# Designing a minibinder for the Gracilibacillus SLAP domain-containing protein

Target sequence: MQQLIFTEAWDRTISSQDRQRLETLFQQTKDTAHHDLSFTIVRIAVNHHNHLLVTVLIHNTSNQTIDLTCETIHLLSNKQFLSKLSITDPRLRLPTNTSMPWTFIFTDVTQPAEIDSSSMEMVTQA

Starting binder sequence: MVEEDYSPPSPPKREPNFKDGDISFYLYREGDEYVLEVSVELAGGEMRFRARGKTPEEAFEKMRRFFKREGYEVLLELLEEVARRVLQ

All structures here were generated by a model, and the effects on binding were predicted from those interfaces rather than measured.

## Binder sites facing the target's Thr7 to Arg12 stretch

Trial 1 put leucine in place of Asp20, in the binder's second strand, and came out behind the starting design in the prediction. The aspartate had formed a salt bridge with target Arg12, whereas the leucine variant could not be placed reliably on the target. Leucine offers neither a negative charge nor a side-chain hydrogen-bond acceptor, which probably made it a poor partner for arginine. The starting design remained the template, the best design so far and the basis for the next edit.

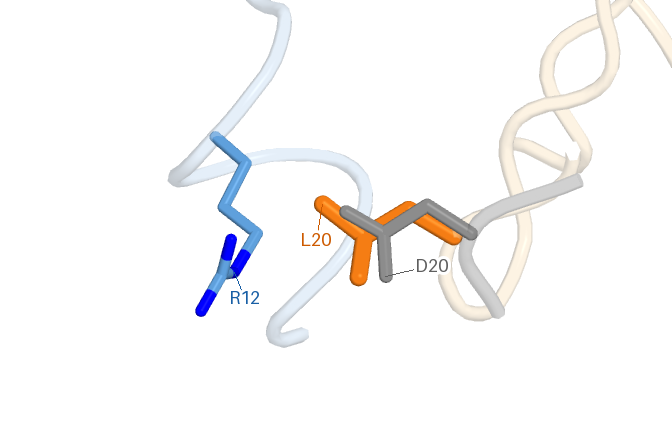
Leucine in place of binder Asp20 near target Arg12, with the old side chain in gray, the new one in orange and the target in blue. These views use one predicted model apiece and draw its polar contacts as dashes; the text goes by what most predictions agree on, which may be fewer bonds.

Trial 2 tried tyrosine in place of the same Asp20, and the result was a predicted loss. Once more, no dependable binding position emerged. Tyrosine can form hydrogen bonds, but its hydroxyl sits at the far end of a large ring and may have been unable to stand in for the compact carboxylate. Asp20 stayed.

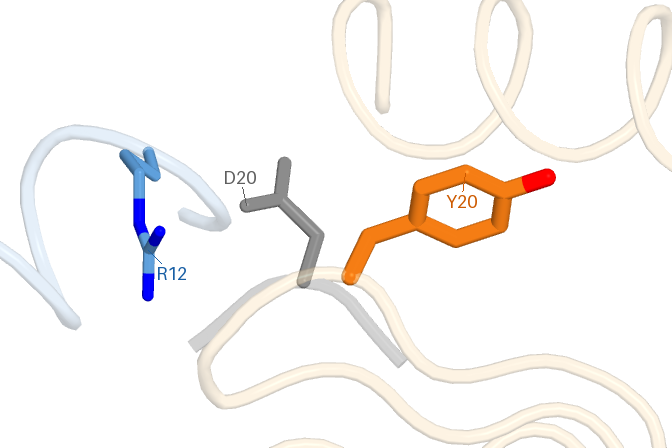
Tyrosine in place of binder Asp20, with target Arg12.

In trial 3, glutamate in place of the binder's loop residue Asp22 came out ahead in the prediction. Aspartate had only grazed target Ala9, while glutamate, longer by a methylene group, rested against it. The edit also brought the negative charge close to target Glu8, normally an unfavorable pairing, but the added reach apparently outweighed that cost. Glu22 joined the template.

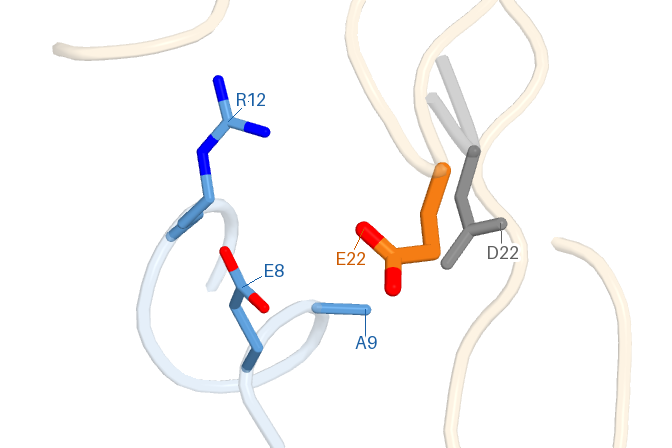
Glutamate in place of binder Asp22, with target Glu8, Ala9 and Arg12.

Trial 4 placed glutamate in place of Ala43, in another binder loop, for a predicted gain. The alanine had lain against target Trp10 and Trp102. Glutamate gave up Trp10 but kept Trp102, made contact with target Thr7 and Arg91, and hydrogen-bonded to Thr7. A longer side chain with a polar tip seemed to suit this spot, where aromatic surface bordered polar groups. Glu43 was carried forward.

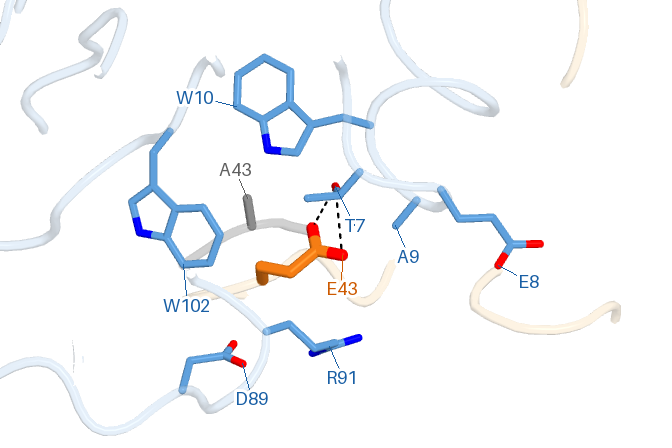
Glutamate in place of binder Ala43, with target residues including Thr7, Trp10, Arg91 and Trp102.

## The binder's helix end and loop beside target Thr13 to Gln17

Leucine in place of Arg69, in the binder's first helix, left trial 5 behind the template in the prediction. The backbone of Arg69 had hydrogen-bonded to target Gln17, which the leucine merely brushed. Farther away, binder Asp5 lost its hydrogen bond to the backbone of target His48, and binder Leu42 came away from target Trp10. Since leucine has the same backbone groups as arginine, the effect was probably indirect, perhaps a shift in how the binder sat. The template kept Arg69.

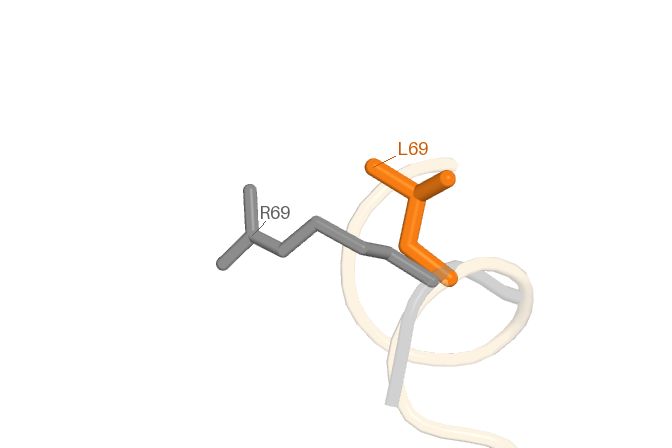
Leucine in place of binder Arg69, with no target residue near enough to be drawn.

Trial 6, glutamine in place of the binder's loop residue Tyr72, brought a large predicted loss. The tyrosine had lain across target Ile14 and Ser15. Glutamine traded those contacts for a hydrogen bond to the backbone of target Thr13, and neighboring binder Gly71 lost its backbone-to-backbone hydrogen bond with target Ser16. The broad ring may have both covered the target surface and held the loop in position, roles that a flexible amide could not fill. Tyr72 was retained.

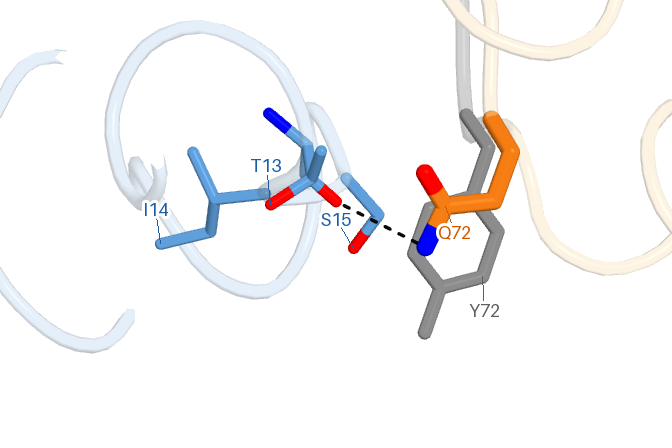
Glutamine in place of binder Tyr72, with target Thr13, Ile14 and Ser15.

## The polar contacts at target Arg12

Trial 7 introduced leucine in place of binder Glu22 and came out behind in the prediction. In the current template, the glutamate both rested on target Ala9 and formed a salt bridge with target Arg12. Leucine could not make the bridge and hardly reached Ala9, and the backbone hydrogen bond from binder Asp20 to Arg12 disappeared too. This suggested that the position benefited from length combined with an acidic tip, so that a hydrophobic group alone was not enough. The edit was dropped.

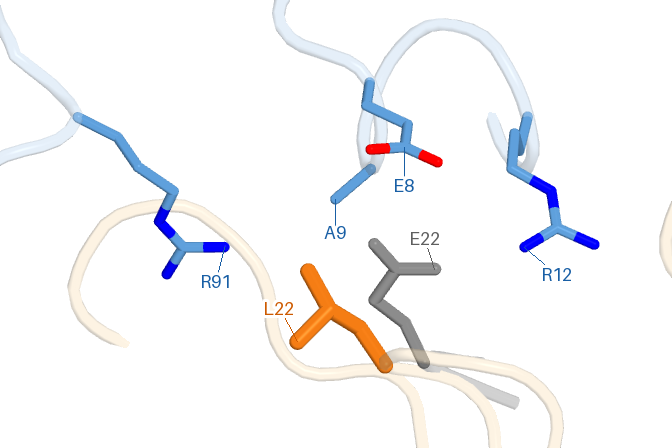
Leucine in place of binder Glu22, with target Glu8, Ala9, Arg12 and Arg91.

Trial 8 repeated tyrosine in place of binder Asp20, now on the template containing Glu22 and Glu43, and the predicted loss was large. Here the aspartate had engaged target Arg12 through both a salt bridge and a backbone hydrogen bond. With tyrosine, the model again found no trustworthy arrangement of the complex. The added glutamates evidently did not compensate, and Asp20 remained.

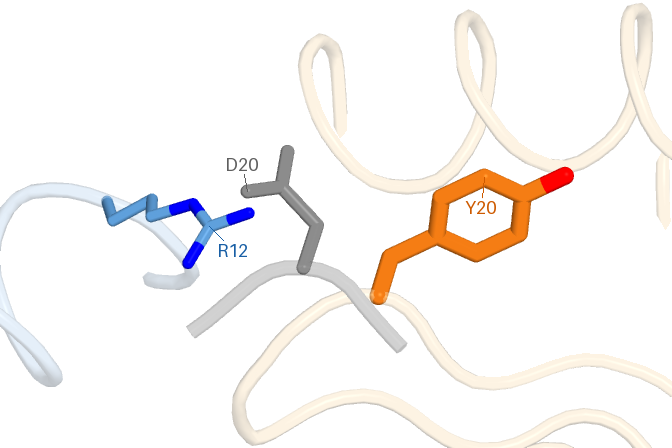
Tyrosine in place of binder Asp20 on the updated template, with target Arg12.

With asparagine in place of binder Asp20, trial 9 came out level with the template in the prediction. The backbone hydrogen bond to target Arg12 survived, and a side-chain hydrogen bond replaced the salt bridge. Asparagine is nearly the same shape as aspartate but uncharged. Set beside leucine and tyrosine, it suggested that a short side chain able to accept a hydrogen bond mattered more than the charge itself. The template was left as it was.

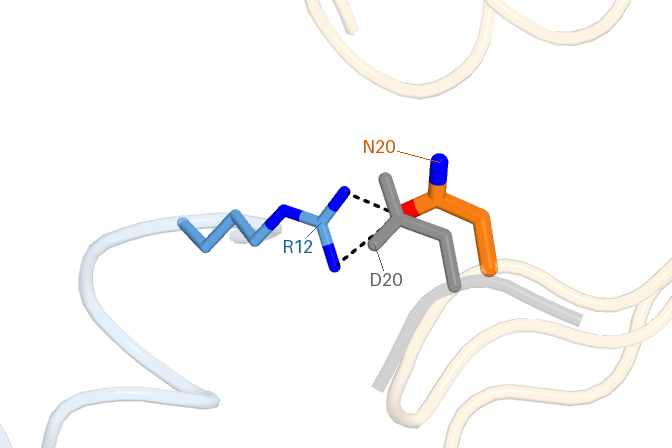
Asparagine in place of binder Asp20, with target Arg12.

## Contacts with the target's strands and helical face

Trial 10 put aspartate in place of Tyr6, in the binder's first strand, and fell far behind in the prediction. The tyrosine had nestled against Leu53, Thr103 and Ile105 on the target's strands, while its backbone hydrogen-bonded to target Asn47. The aspartate variant had no well-defined position on the target. A small charged group would cover little of that largely nonpolar patch and would be costly to shield from water, which likely explained the result. Tyr6 stayed.

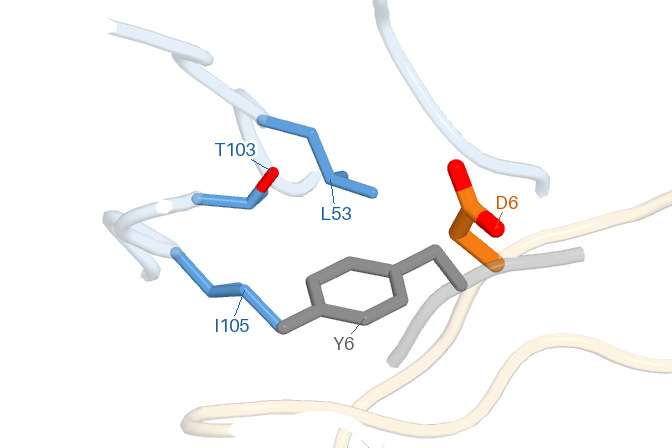
Aspartate in place of binder Tyr6, with target Leu53, Thr103 and Ile105.

Lysine in place of binder Tyr6 gave a large predicted loss in trial 11. The binder was modelled in a different position, with the tyrosine's contacts gone and the lysine near the like charge of target Arg43. Also lost were the hydrogen bonds from binder Asp5 to target His48 and from binder Asp20 to target Arg12, along with the contact between binder Leu42 and target Trp10. Such widespread changes suggested that Tyr6 helped anchor the whole binder. The edit was not kept.

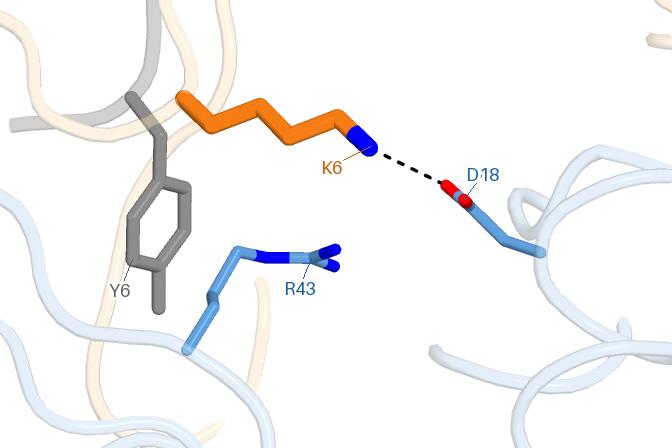
Lysine in place of binder Tyr6, with the old binder laid onto the new pose and target Asp18 and Arg43 drawn.

In trial 12, tryptophan in place of binder Glu22 came out far behind in the prediction. The glutamate's contact with target Ala9 and salt bridge to target Arg12 gave way to a complex that could not be modelled with any certainty. Like leucine, tryptophan lacks the acidic group, and its bulky rings may also have been hard to accommodate. Glu22 was kept.

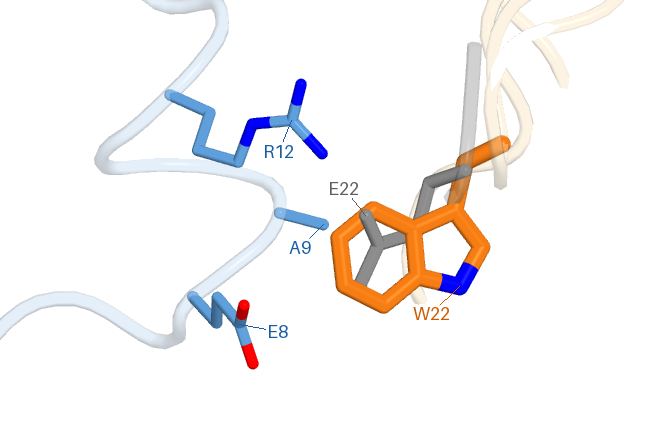
Tryptophan in place of binder Glu22, with target Glu8, Ala9 and Arg12.

Trial 13 used glycine in place of Val74, in the binder's second helix, and registered a predicted loss. Valine had pressed against target Arg12, whose side chain has a nonpolar stem as well as a charged tip. Glycine made only glancing contact, and binder Tyr72 lost its hold on target Ile14. Removing the side chain probably left a gap, and glycine's flexibility may have loosened the helix. The template retained Val74.

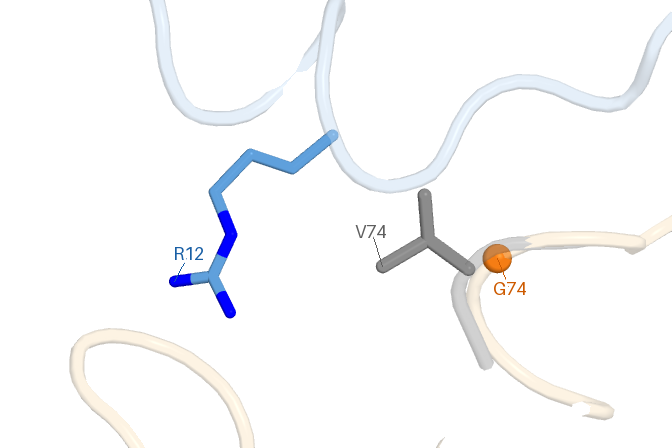
Glycine in place of binder Val74, with target Arg12.

Aspartate in place of Glu70, at the end of the binder's first helix, produced a predicted gain in trial 14. Glutamate had only skimmed target Ser15, Ser16 and Gln17. With aspartate, the binder's backbone at this position hydrogen-bonded to the backbones of Ser16 and Gln17. The charge was unchanged, so the shorter side chain may have let the main chains approach more closely. Asp70 entered the template.

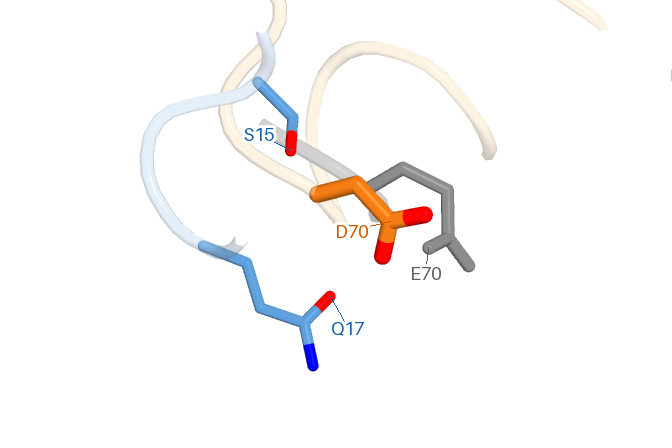
Aspartate in place of binder Glu70, with target Ser15 and Gln17.

Trial 15 returned to lysine in place of binder Tyr6, this time with Asp70 present, and finished far behind in the prediction. The template still had the ring against target Leu53, Thr103 and Ile105 and the backbone bond to target Asn47, but the variant yielded no reliable binding position. As with aspartate, a charged side chain seemed unable to replace the ring on this patch. Tyr6 remained.

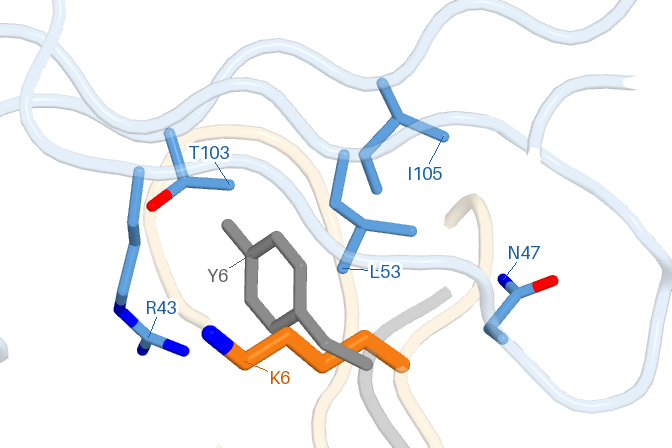
Lysine in place of binder Tyr6, with target Arg43, Asn47, Leu53, Thr103 and Ile105.

## Binder sites around target Thr13 and Ala9

Trial 16 set proline in place of Leu75, in the binder's second helix, with essentially no predicted change. Leucine had lightly touched target Thr13, and proline lightly touched both Thr13 and Arg12, although binder Asp20 lost its backbone hydrogen bond to Arg12. Proline often disrupts helices, but it can be tolerated near their beginnings, and its ring preserved some nonpolar surface here. Leu75 stayed in the template.

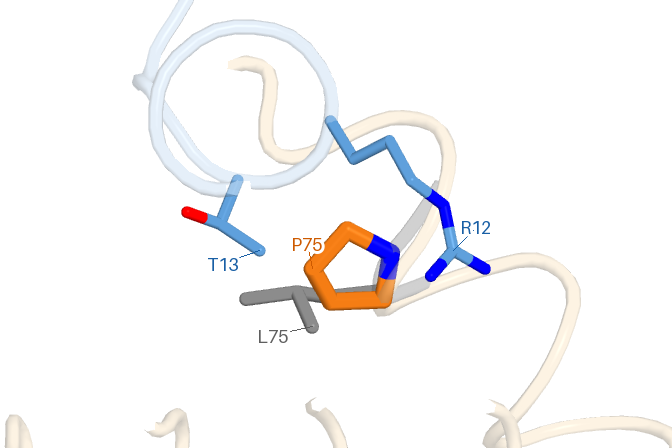
Proline in place of binder Leu75, with target Arg12 and Thr13.

In trial 17, aspartate in place of Glu41, in the binder's fourth strand, came out ahead in the prediction. Both residues made only marginal contact with target Ala9. Elsewhere, binder Glu43 lost its hydrogen bond and its other contact with target Thr7, and binder Glu22 came close to the like charge of target Glu8. These changes did not explain the gain. Asp41 was carried forward.

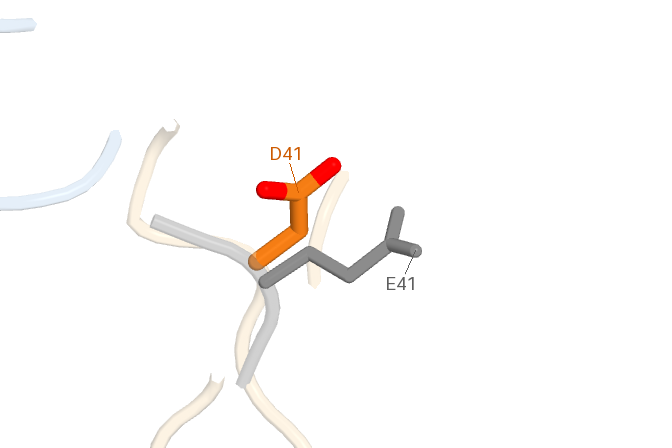
Aspartate in place of binder Glu41, with no target residue close enough to be shown.

Glutamate in place of Ile23, in the binder's third strand, led to a large predicted loss in trial 18. The isoleucine had sat against target Thr13, and the variant could not be positioned dependably. The edit probably forced a charge into a nonpolar contact, and it may also have weakened the strand, a setting that favors branched residues such as isoleucine. Ile23 was retained.

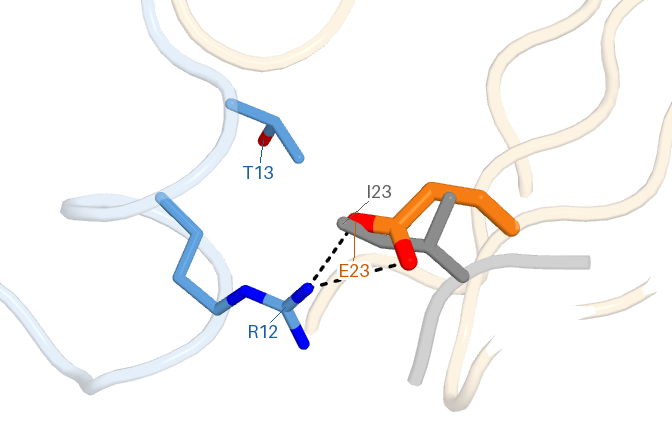
Glutamate in place of binder Ile23, with target Arg12 and Thr13.

Trial 19, serine in place of binder Leu75, came out far behind in the prediction. In this template the leucine rested fully against target Thr13, whereas serine kept no consistent contact with the target. Binder Glu22 moved away from target Glu8 and onto Thr13, and binder Glu43 lost contact with target Pro90. Given that proline had been tolerated on the preceding template, the position seemed to need some nonpolar bulk rather than leucine specifically. The edit was discarded.

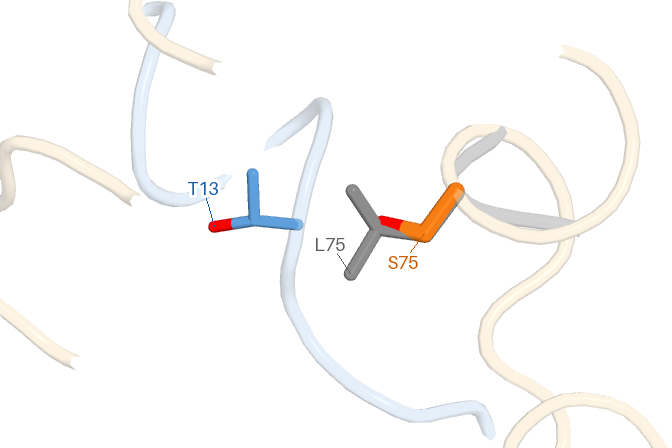
Serine in place of binder Leu75, with target Thr13.

## The resulting interface

The best design overall was the one from trial 17. It carried glutamate in place of Asp22, glutamate in place of Ala43, aspartate in place of Glu70 and aspartate in place of Glu41. It came out far ahead of the starting design in the prediction, with a well-defined modelled interface.

Final binder sequence: MVEEDYSPPSPPKREPNFKDGEISFYLYREGDEYVLEVSVDLEGGEMRFRARGKTPEEAFEKMRRFFKRDGYEVLLELLEEVARRVLQ

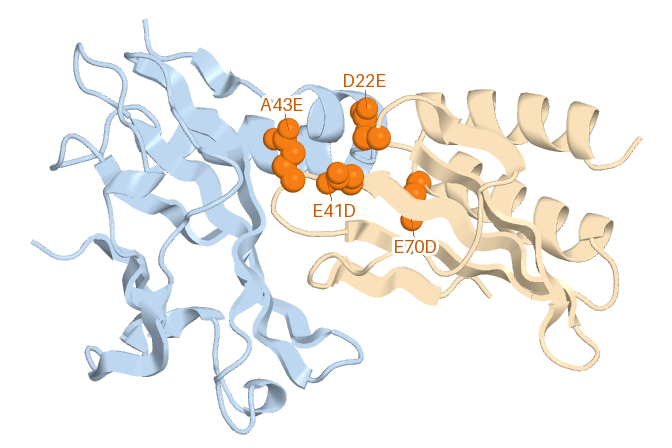
The whole final complex, with the target in pale blue, the binder in pale orange and the side chains that differ from the start as orange spheres.

## What the target wants from a binder

On the target's strands, the predictions favored binder Tyr6 against Leu53, Thr103 and Ile105, and strongly disfavored aspartate or lysine there. Nearby, binder Pro8 lay against target His51 and Ile105, and binder Glu3 and Asp5 hydrogen-bonded to target His48, though these positions were never edited.

At target Arg12, the predictions favored a short hydrogen-bond acceptor at binder position 20, either aspartate or asparagine, together with glutamate at 22 and valine rather than glycine at 74. Leucine or tyrosine at 20, and leucine or tryptophan at 22, were edits to avoid.

Around target Thr13 to Ser15, the modelled preference was for nonpolar or aromatic cover from binder Ile23, Tyr72 and Leu75, with proline tolerated at 75. Glutamate at 23, glutamine at 72 and serine at 75 each brought a large predicted loss. Binder Val40 and Leu42, both unedited, extended that cover over target Thr13, Ala9 and Trp10.

At the edges, the predictions favored keeping binder Arg69 over leucine and using Asp70, whose backbone joined that of Gly71 in bonding to target Ser16. They also favored binder Glu43, which ended up against target Pro90 and Trp102, and binder Asp41, for reasons the contacts left unclear.